The target is a MoaD/ThiS family protein from unclassified Chloroflexota.

Target sequence: MIFHMTKEDVVHLTVEFTGIAKDIAGQKEILIEMASEDTYHHVVSRLAELYPNLVNILIAPDKKNFLSSNLFIINDEMTEPIFIMDKHPRDGDRLTLLSVMTGG

Starting nanobody (both chains numbered sequentially): QVQLVESGGGLVQPGGSLRLSCAASGSISSLLLVGWYRQAPGEQRESVASMNSRGKPYYADSVKGRFTISRDNAKNTVALQMNSLKPEDTAVYYCHAYEWRGDYLWEYWGQGTQVTVSS

This is the structural model for those sequences.
């Protein structure tokens, strides 16, 4: 019987910026590596480290939550922070940070 | 700028049906999401049903099996067929849409149409 050693799981998340967030980040998207046990709270903390100027724009002052008014697309599904913050990103997931404007 | 206009509201008895329609000034098929919210007096506005640009519908649990959202590309409208209406469905119903334009998500609301379910 061949014994296979367990490897540490690494999750790759693509974060795409739009509108004002893209201007602040200075790039369209970034690939970040997360641990398999990380939640979207940890994603927020990583983004706050990489892009401190997103704090109070998309990221709450606690650097652990997105602002509650934000909207996101995860793998083609629109959602809100309240539904995702305790969830774990999955390998290959794509998170798009939307910038919302009142149309009229 | 997108404008949304609702029609089809009215007074109906419990168990009855109504069909709401929302006309848009631009192509409805180009909107990222289009649908219906409702608000009863003293209540928060709540999502009822929506349809994405690919035609996939979403429904609030309270209306599943009774309400059907559909898109009519020829009339450039989105409709909400409301069957088996209950008094708790009484509310102002608003057409709502998101348009993806210029790297931003633009939000639009209609003016609302009253639905009253009463004997």
């Amino acid at each position: 019987m061949i014994f296979h050693m367990t490897k540490e799981d690494v999750v790759h998340l693509t974060v795409e910026f739009t509108g004002i967030a893209k201007d602040i980040a200075g790039q369209k998207e970034i690939l970040i590596e997360m641990a398999s046990e990380d939640t979207y709270h940890h994603v927020v903390s990583r983004l706050a480290e990489l892009y401190p100027n997103l704090v109070n724009i998309l990221i709450a002052p606690d650097k652990k939550n997105f602002l509650s008014s934000n909207l996101f697309i995860i793998n083609d599904e629109m959602t809100e922070p309240i539904f995702i913050m305790d969830k774990h990103p999955r390998d290959g997931d794509r998170l798009t940070l939307l910038s919302v404007m009142t149309g009229g | 700028q997108v404008q949304l206009v609702e029609s089809g509201g009215g007074l109906v008895q419990p168990g009855g049906s109504l069909r709401l329609s929302c006309a848009a000034s631009g192509s409805i098929s180009s909107l990222l999401l289009v649908g219906w919210y409702r608000q009863a007096p003293g209540e928060q506005r709540e999502s009822v049903a929506s349809m994405n640009s690919r035609g996939k519908p979403y429904y609030a649990d309270s209306v599943k099996g009774r309400f059907t959202i559909s898109r009519d590309n020829a009339k450039n409208t989105v409709a909400l067929q409301m069957n088996s209406l209950k008094p708790e469905d009484t509310a102002v119903y608003y057409c709502h849409a998101y348009e993806w334009r210029g790297d931003y998500l633009w939000e639009y609301w209609g003016q609302g149409t009253q639905v009253t379910v009463s004997s």

All structures and binding effects here came from computation, not from measurement.

The first mutant combined Y58G and L105T. In CDR2, Y58 had hydrogen-bonded to target E77. In CDR3, L105 had rested against target M78 and V100 and formed backbone hydrogen bonds with S99 and M101. Predicted affinity fell far below that of the starting design, which remained the reference. No reliable binding pose emerged. Glycine removes a side chain and threonine is shorter and more polar than leucine, so either could have been costly.

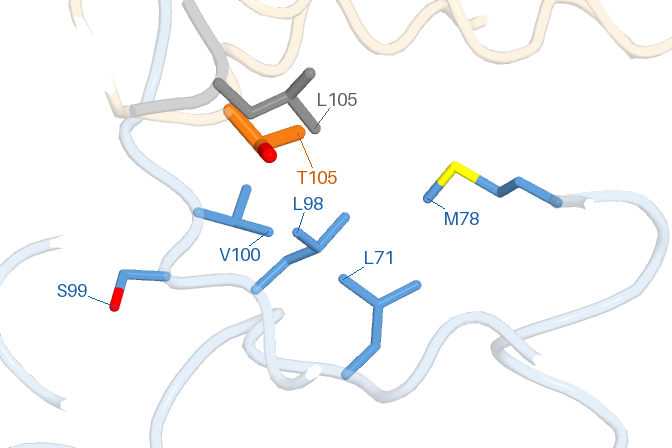
L105T near target M78 and V100, with the old side chain gray, the new one orange and target residues blue. In every panel, a dashed line is a polar contact in that particular model; only those that persist from model to model count as bonds in the text.

Next came R54Y, Y104W and L105T. R54, in CDR2, had no lasting contact, while Y104 lay against target G19, S99 and M101 and hydrogen-bonded to the I20 backbone. This mutant also had much lower predicted affinity and no dependable pose. Tryptophan lacks tyrosine's hydroxyl, though the recurring L105T was just as plausible a cause.

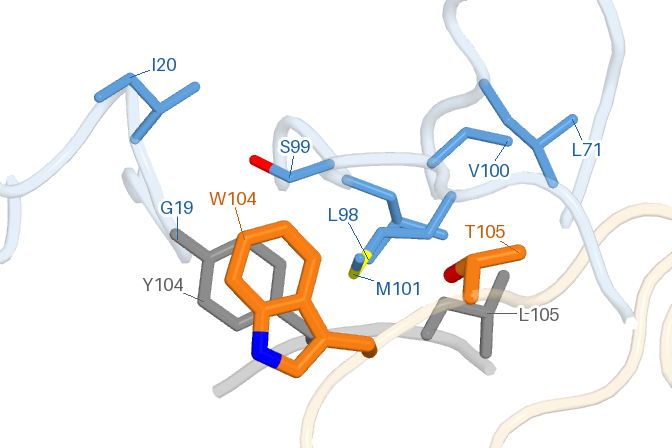
L105T and Y104W near target G19, I20, S99 and M101.

D103E and Y108R both altered CDR3. D103 had touched target T18 and G19, hydrogen-bonded to the G19 backbone and formed a salt bridge with K22. Y108 had covered target G103. Predicted affinity dropped steeply, and the mutant could not be placed with confidence. Glutamate's extra carbon may have misplaced the charge, or arginine may have been a poor substitute for a flat ring over glycine.

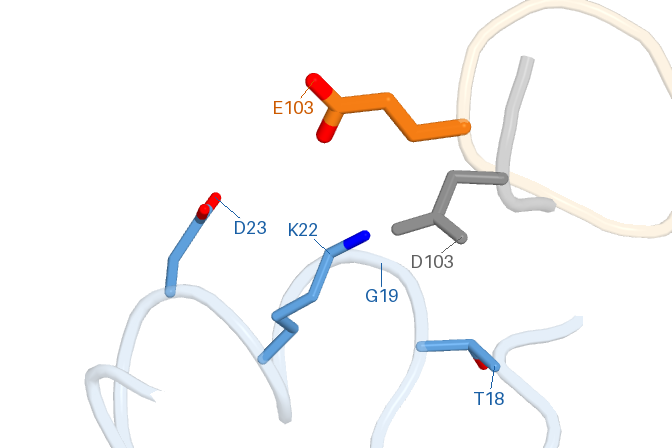
D103E laid onto the reference pose, near target T18, G19 and K22.

Y108R was then paired with R54K, changing the ring over target G103 and an arginine with no steady partner. Again predicted affinity was far lower, with no trustworthy pose. Because R54K was conservative, suspicion fell on Y108R, although it was never tested alone.

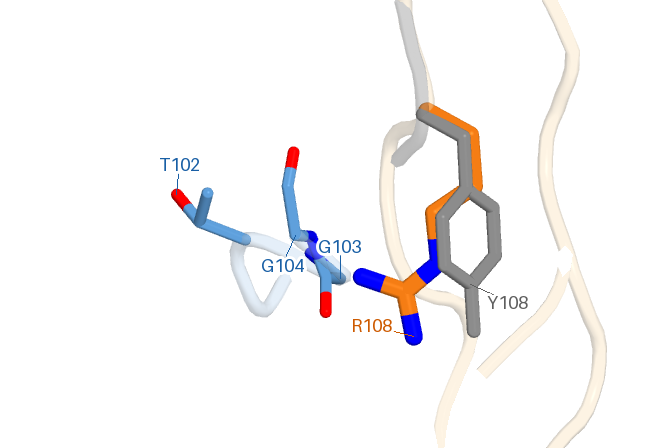
Y108R laid onto the reference pose, near target T102, G103 and G104.

The following mutant carried Y58R, Y98W and W106Y. Y58 had bonded to target E77, CDR3's Y98 had touched target L71 and M78, and W106 had spanned target M101, T102 and G103. Predicted affinity was higher, and this became the reference.

The pose shifted. W98 met target M78, I82 and V100, R58 lay against E80, and Y106 kept M101 and G103. Binder L33 gained target T79 and E80, and binder R54 gained E77, while the salt bridge from binder K56 to E77 was among the losses. The larger ring at 98 plausibly suited that hydrophobic patch, but this mutant could not separate the replacements.

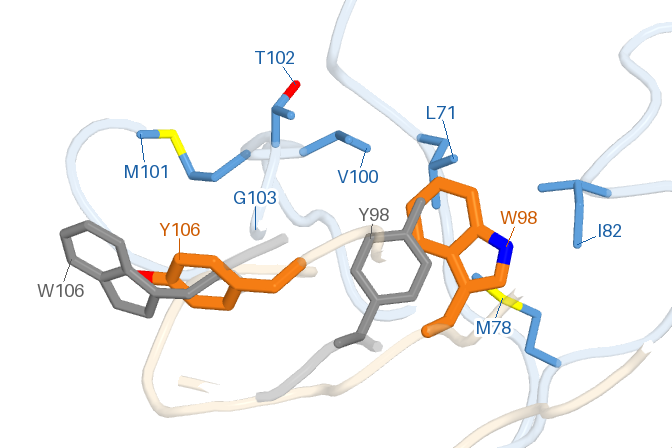
W106Y and Y98W near target M78, I82, V100 and M101.

R58S, W100K and Y104E followed. R58 had touched target E80, CDR3's W100 had covered target I73, D76, T96 and L98, and Y104 had lain along target S99 and M101. The result was much lower predicted affinity and no convincing pose. Two aromatic rings went at once, and a carboxylate at 104 may have been a poor neighbor for methionine.

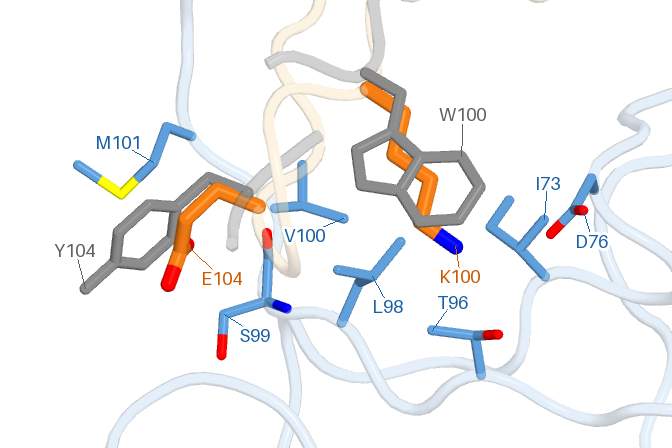
W100K and Y104E laid onto the reference pose, near target I73, L98, S99 and M101.

Another mutant brought together L33M, N52L and W100Y. L33, in CDR1, had sat against target M78, T79 and E80, and N52, in CDR2, had only grazed E77 and M78. W100 still covered the patch around target L98. Predicted affinity was far lower, and the model found no secure placement. Leucine at 52 could not hydrogen-bond to the nearby acidic loop, but the contacts did not single out a cause.

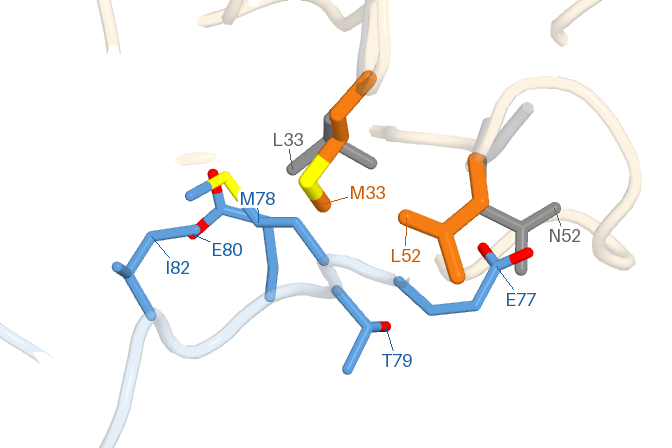
L33M and N52L laid onto the reference pose, near target E77, M78, T79 and E80.

R54N, D103L and L105T came next. R54 now formed a salt bridge with target E77, D103 bonded to the target's G19 backbone, and L105 nestled among target L71, I73, M78, L98 and V100. A large fall in predicted affinity followed, with no reliable pose. Each replacement removed something that had matched its surroundings: a positive charge, a hydrogen-bonding group or a well-buried hydrophobic side chain.

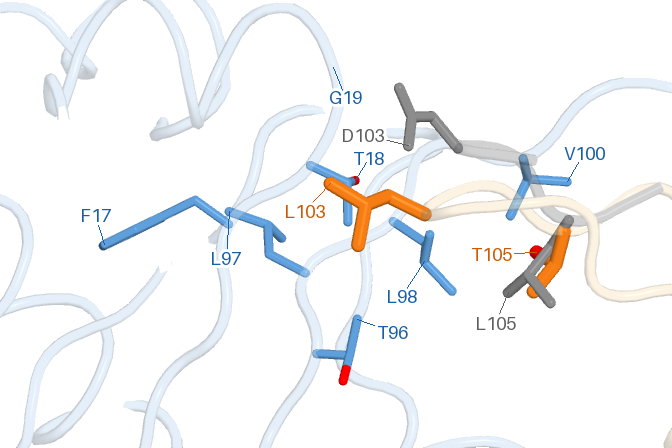
L105T and D103L laid onto the reference pose, near target T18, G19, L98 and V100.

R58Y and Y106W restored two starting residues. R58 had touched target E80, and Y106 had touched target M101 and G103. Predicted affinity rose, making this the new reference. Y58 now lay against target P81, and W106 against M101 and T102. Binder L33 and S47 also reached P81 and binder L32 met target I73, while binder Y37 lost a hydrogen bond to E80.

This design differed from the start only by Y98W, which isolated that replacement as a predicted gain, probably through better coverage of the hydrophobic surface at target M78 and V100.

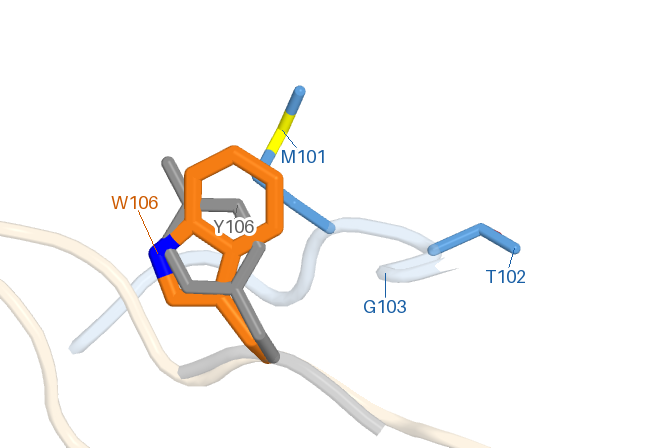
Y106W near target M101, T102 and G103.

The next replacements were W98Y, D103Q and E107S. W98 had covered target M78 and V100, D103 had bonded to target G19, and E107 had paired its backbone with target M101 and G103. Predicted affinity came out much lower, and the pose was uncertain. Undoing the tryptophan probably contributed, as may the loss of aspartate. Serine could in principle have kept the backbone bonds.

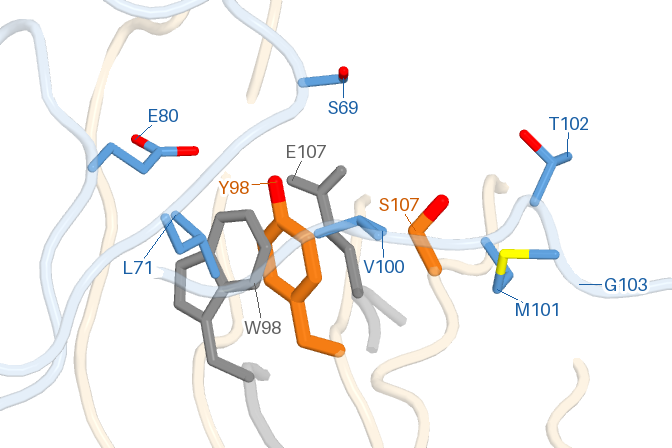
E107S and W98Y near target L71, V100, M101 and G103.

L33Q and Y58L changed two residues that touched target P81, with L33 also reaching M78. This mutant's predicted affinity was far below the reference's. Neither new residue held a steady contact, and the pose moved. CDR3 picked up contacts with target L71, T18 and G19, but binder N52 lost its hydrogen bond to the M78 backbone. A polar glutamine and a missing ring probably loosened the hold on this loop.

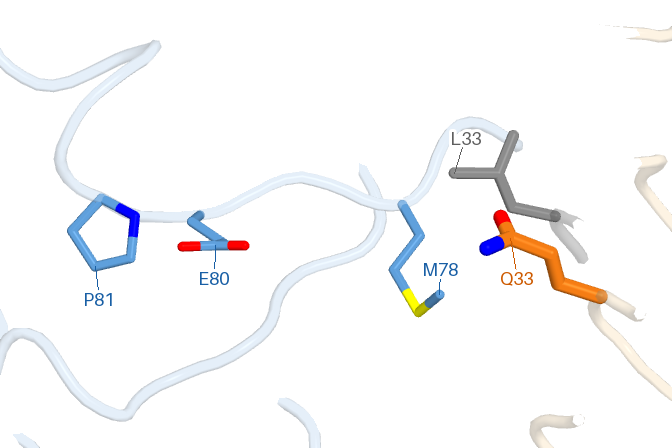
L33Q near target M78, E80 and P81.

L33V, S50E and N52L addressed the same region. L33 had touched target M78 and P81, CDR2's S50 had brushed P81, and N52 had bonded to the M78 backbone. Predicted affinity was sharply lower. V33 only skimmed target P81, L52 only skimmed E80, and E50 found no stable partner. Binder R54's salt bridge to target E77 also disappeared. Valine was probably too short, leucine could not supply the hydrogen bond, and glutamate added negative charge near an acidic loop.

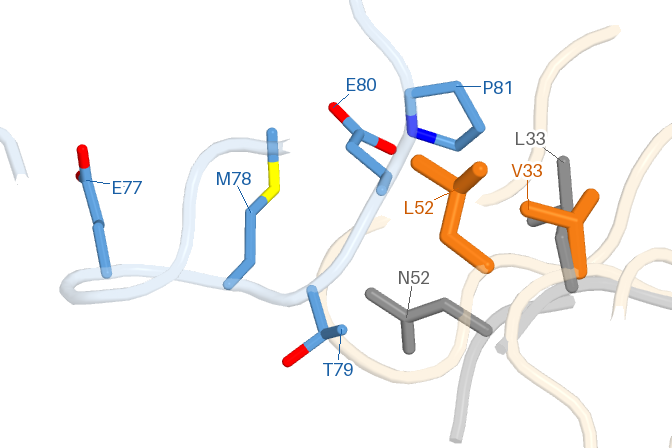
L33V and N52L near target E77, M78, E80 and P81.

With W98V and D103F, the changes fell on the ring over target M78 and V100 and the aspartate beside target T18 and G19. Predicted affinity was again much lower, without a credible pose. Valine offers far less surface than tryptophan, and phenylalanine puts a bulky nonpolar ring where a small polar group had fitted. Either could account for the loss.

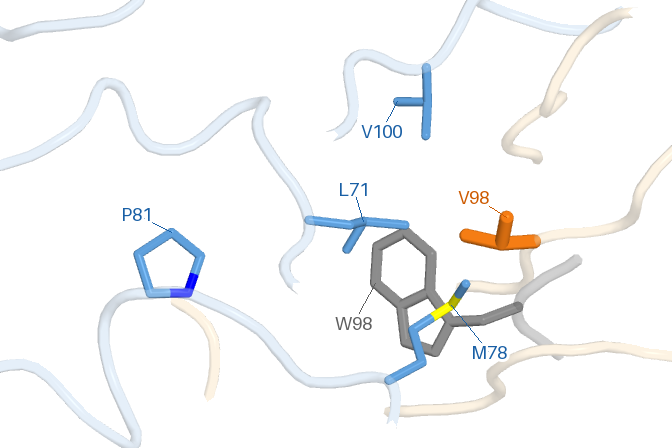
W98V near target L71, M78, P81 and V100.

P57L and W100R came next. P57, in CDR2, had no persistent target contact, while W100 had covered target I73, D76, T96 and L98. Predicted affinity was higher, and the mutant became the reference.

L57 stayed out of steady contact, and R100 kept only target L98. Elsewhere, binder L33 traded target P81 for T79 and E80, and binder Y37 regained its hydrogen bond to E80. The contacts at the replaced positions did not explain the gain. Arginine may have suited the acidic surroundings, or removing proline may have let CDR2 settle differently.

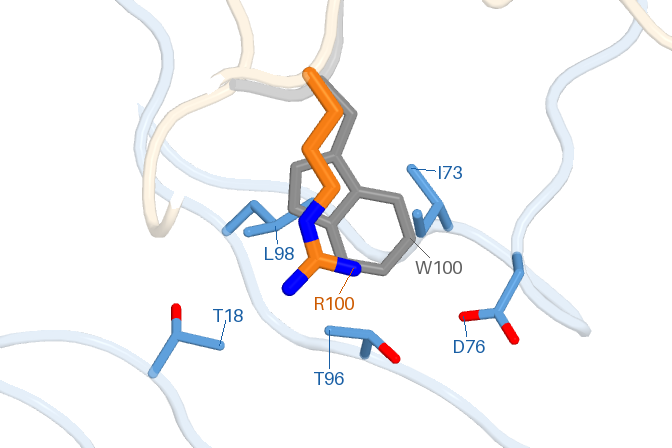
W100R near target I73, D76, T96 and L98.

Y58L and R100P replaced the tyrosine that now touched target E80 and the arginine that touched target L98. Predicted affinity fell a long way, and no pose could be trusted. Proline may have distorted CDR3 by restricting its backbone, though Y58L had also appeared in an earlier unfavorable mutant.

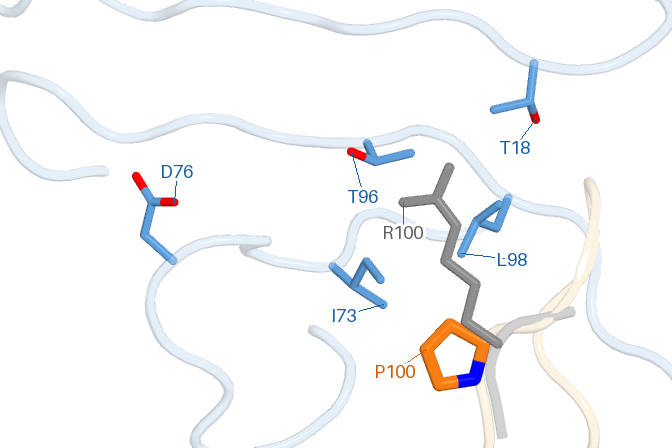
R100P near target I73, D76, T96 and L98.

N52Y, R54H and Y58K all lay in CDR2. N52 had hydrogen-bonded to target E77 and the M78 backbone, R54 had bonded to the N75 backbone and formed a salt bridge with E77, and Y58 had touched E80. The predicted affinity was much lower. Y52 rested against target M78, H54 scarcely reached E77, and K58 moved to F83. The likely cost was the loss of a polar network, which a bulky tyrosine and a shorter, mostly neutral histidine did not rebuild.

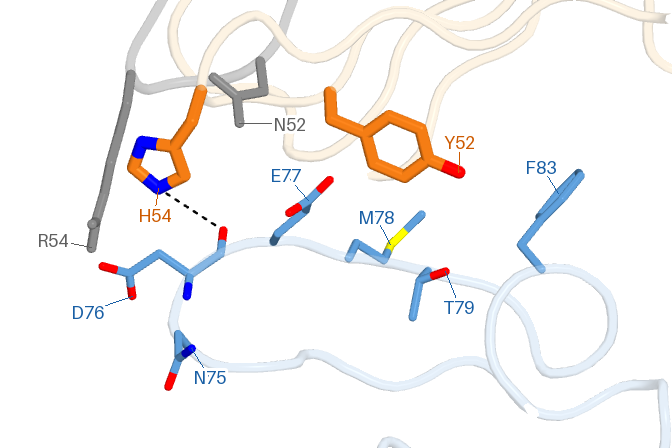
N52Y and R54H near target N75, E77, M78 and T79.

The best design overall carried P57L, Y98W and W100R. Its predicted affinity was far higher than the start's, and its interface was modelled with confidence.

Final sequence: QVQLVESGGGLVQPGGSLRLSCAASGSISSLLLVGWYRQAPGEQRESVASMNSRGKLYYADSVKGRFTISRDNAKNTVALQMNSLKPEDTAVYYCHAWERRGDYLWEYWGQGTQVTVSS

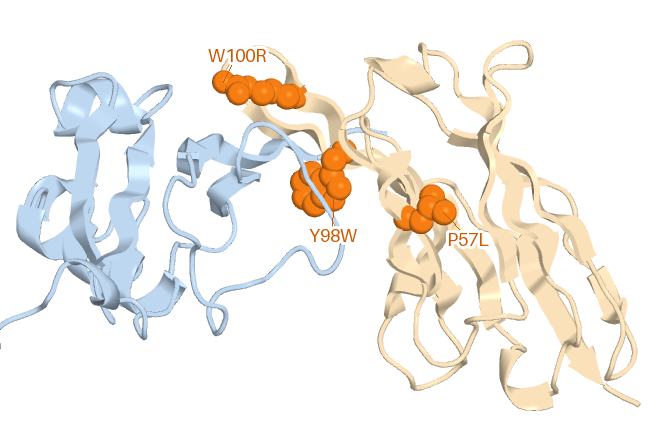
The final complex, with the target pale blue, the binder pale orange and side chains that differ from the start as orange spheres.

For this target, the predictions favor a CDR3 that pairs its backbone with target S99, M101 and G103 through binder positions 105 and 107. They favor leucine at 105, buried among target L71, I73, M78, L98 and V100, and tryptophan at 98 over M78 and V100, the only replacement whose benefit was isolated. Aromatic rings at binder 104, 106 and 108 lined the target's C-terminal stretch, and a short aspartate at 103 bonded to target G19.

At the target's acidic loop, from N75 to E80, the predictions favor asparagine at binder 52 and arginine at 54 for polar bonds, with leucine at 33 and tyrosines at 37 and 58 alongside. Arginine at 100 did well together with leucine at 57, so that contact need not be aromatic.

The changes to avoid are threonine at binder 105, arginine at 108, a smaller residue at 98, proline at 100, leucine at 58, and replacing L33, N52 or D103. Each appeared only alongside other replacements, so these are patterns in the predictions rather than proven individual effects.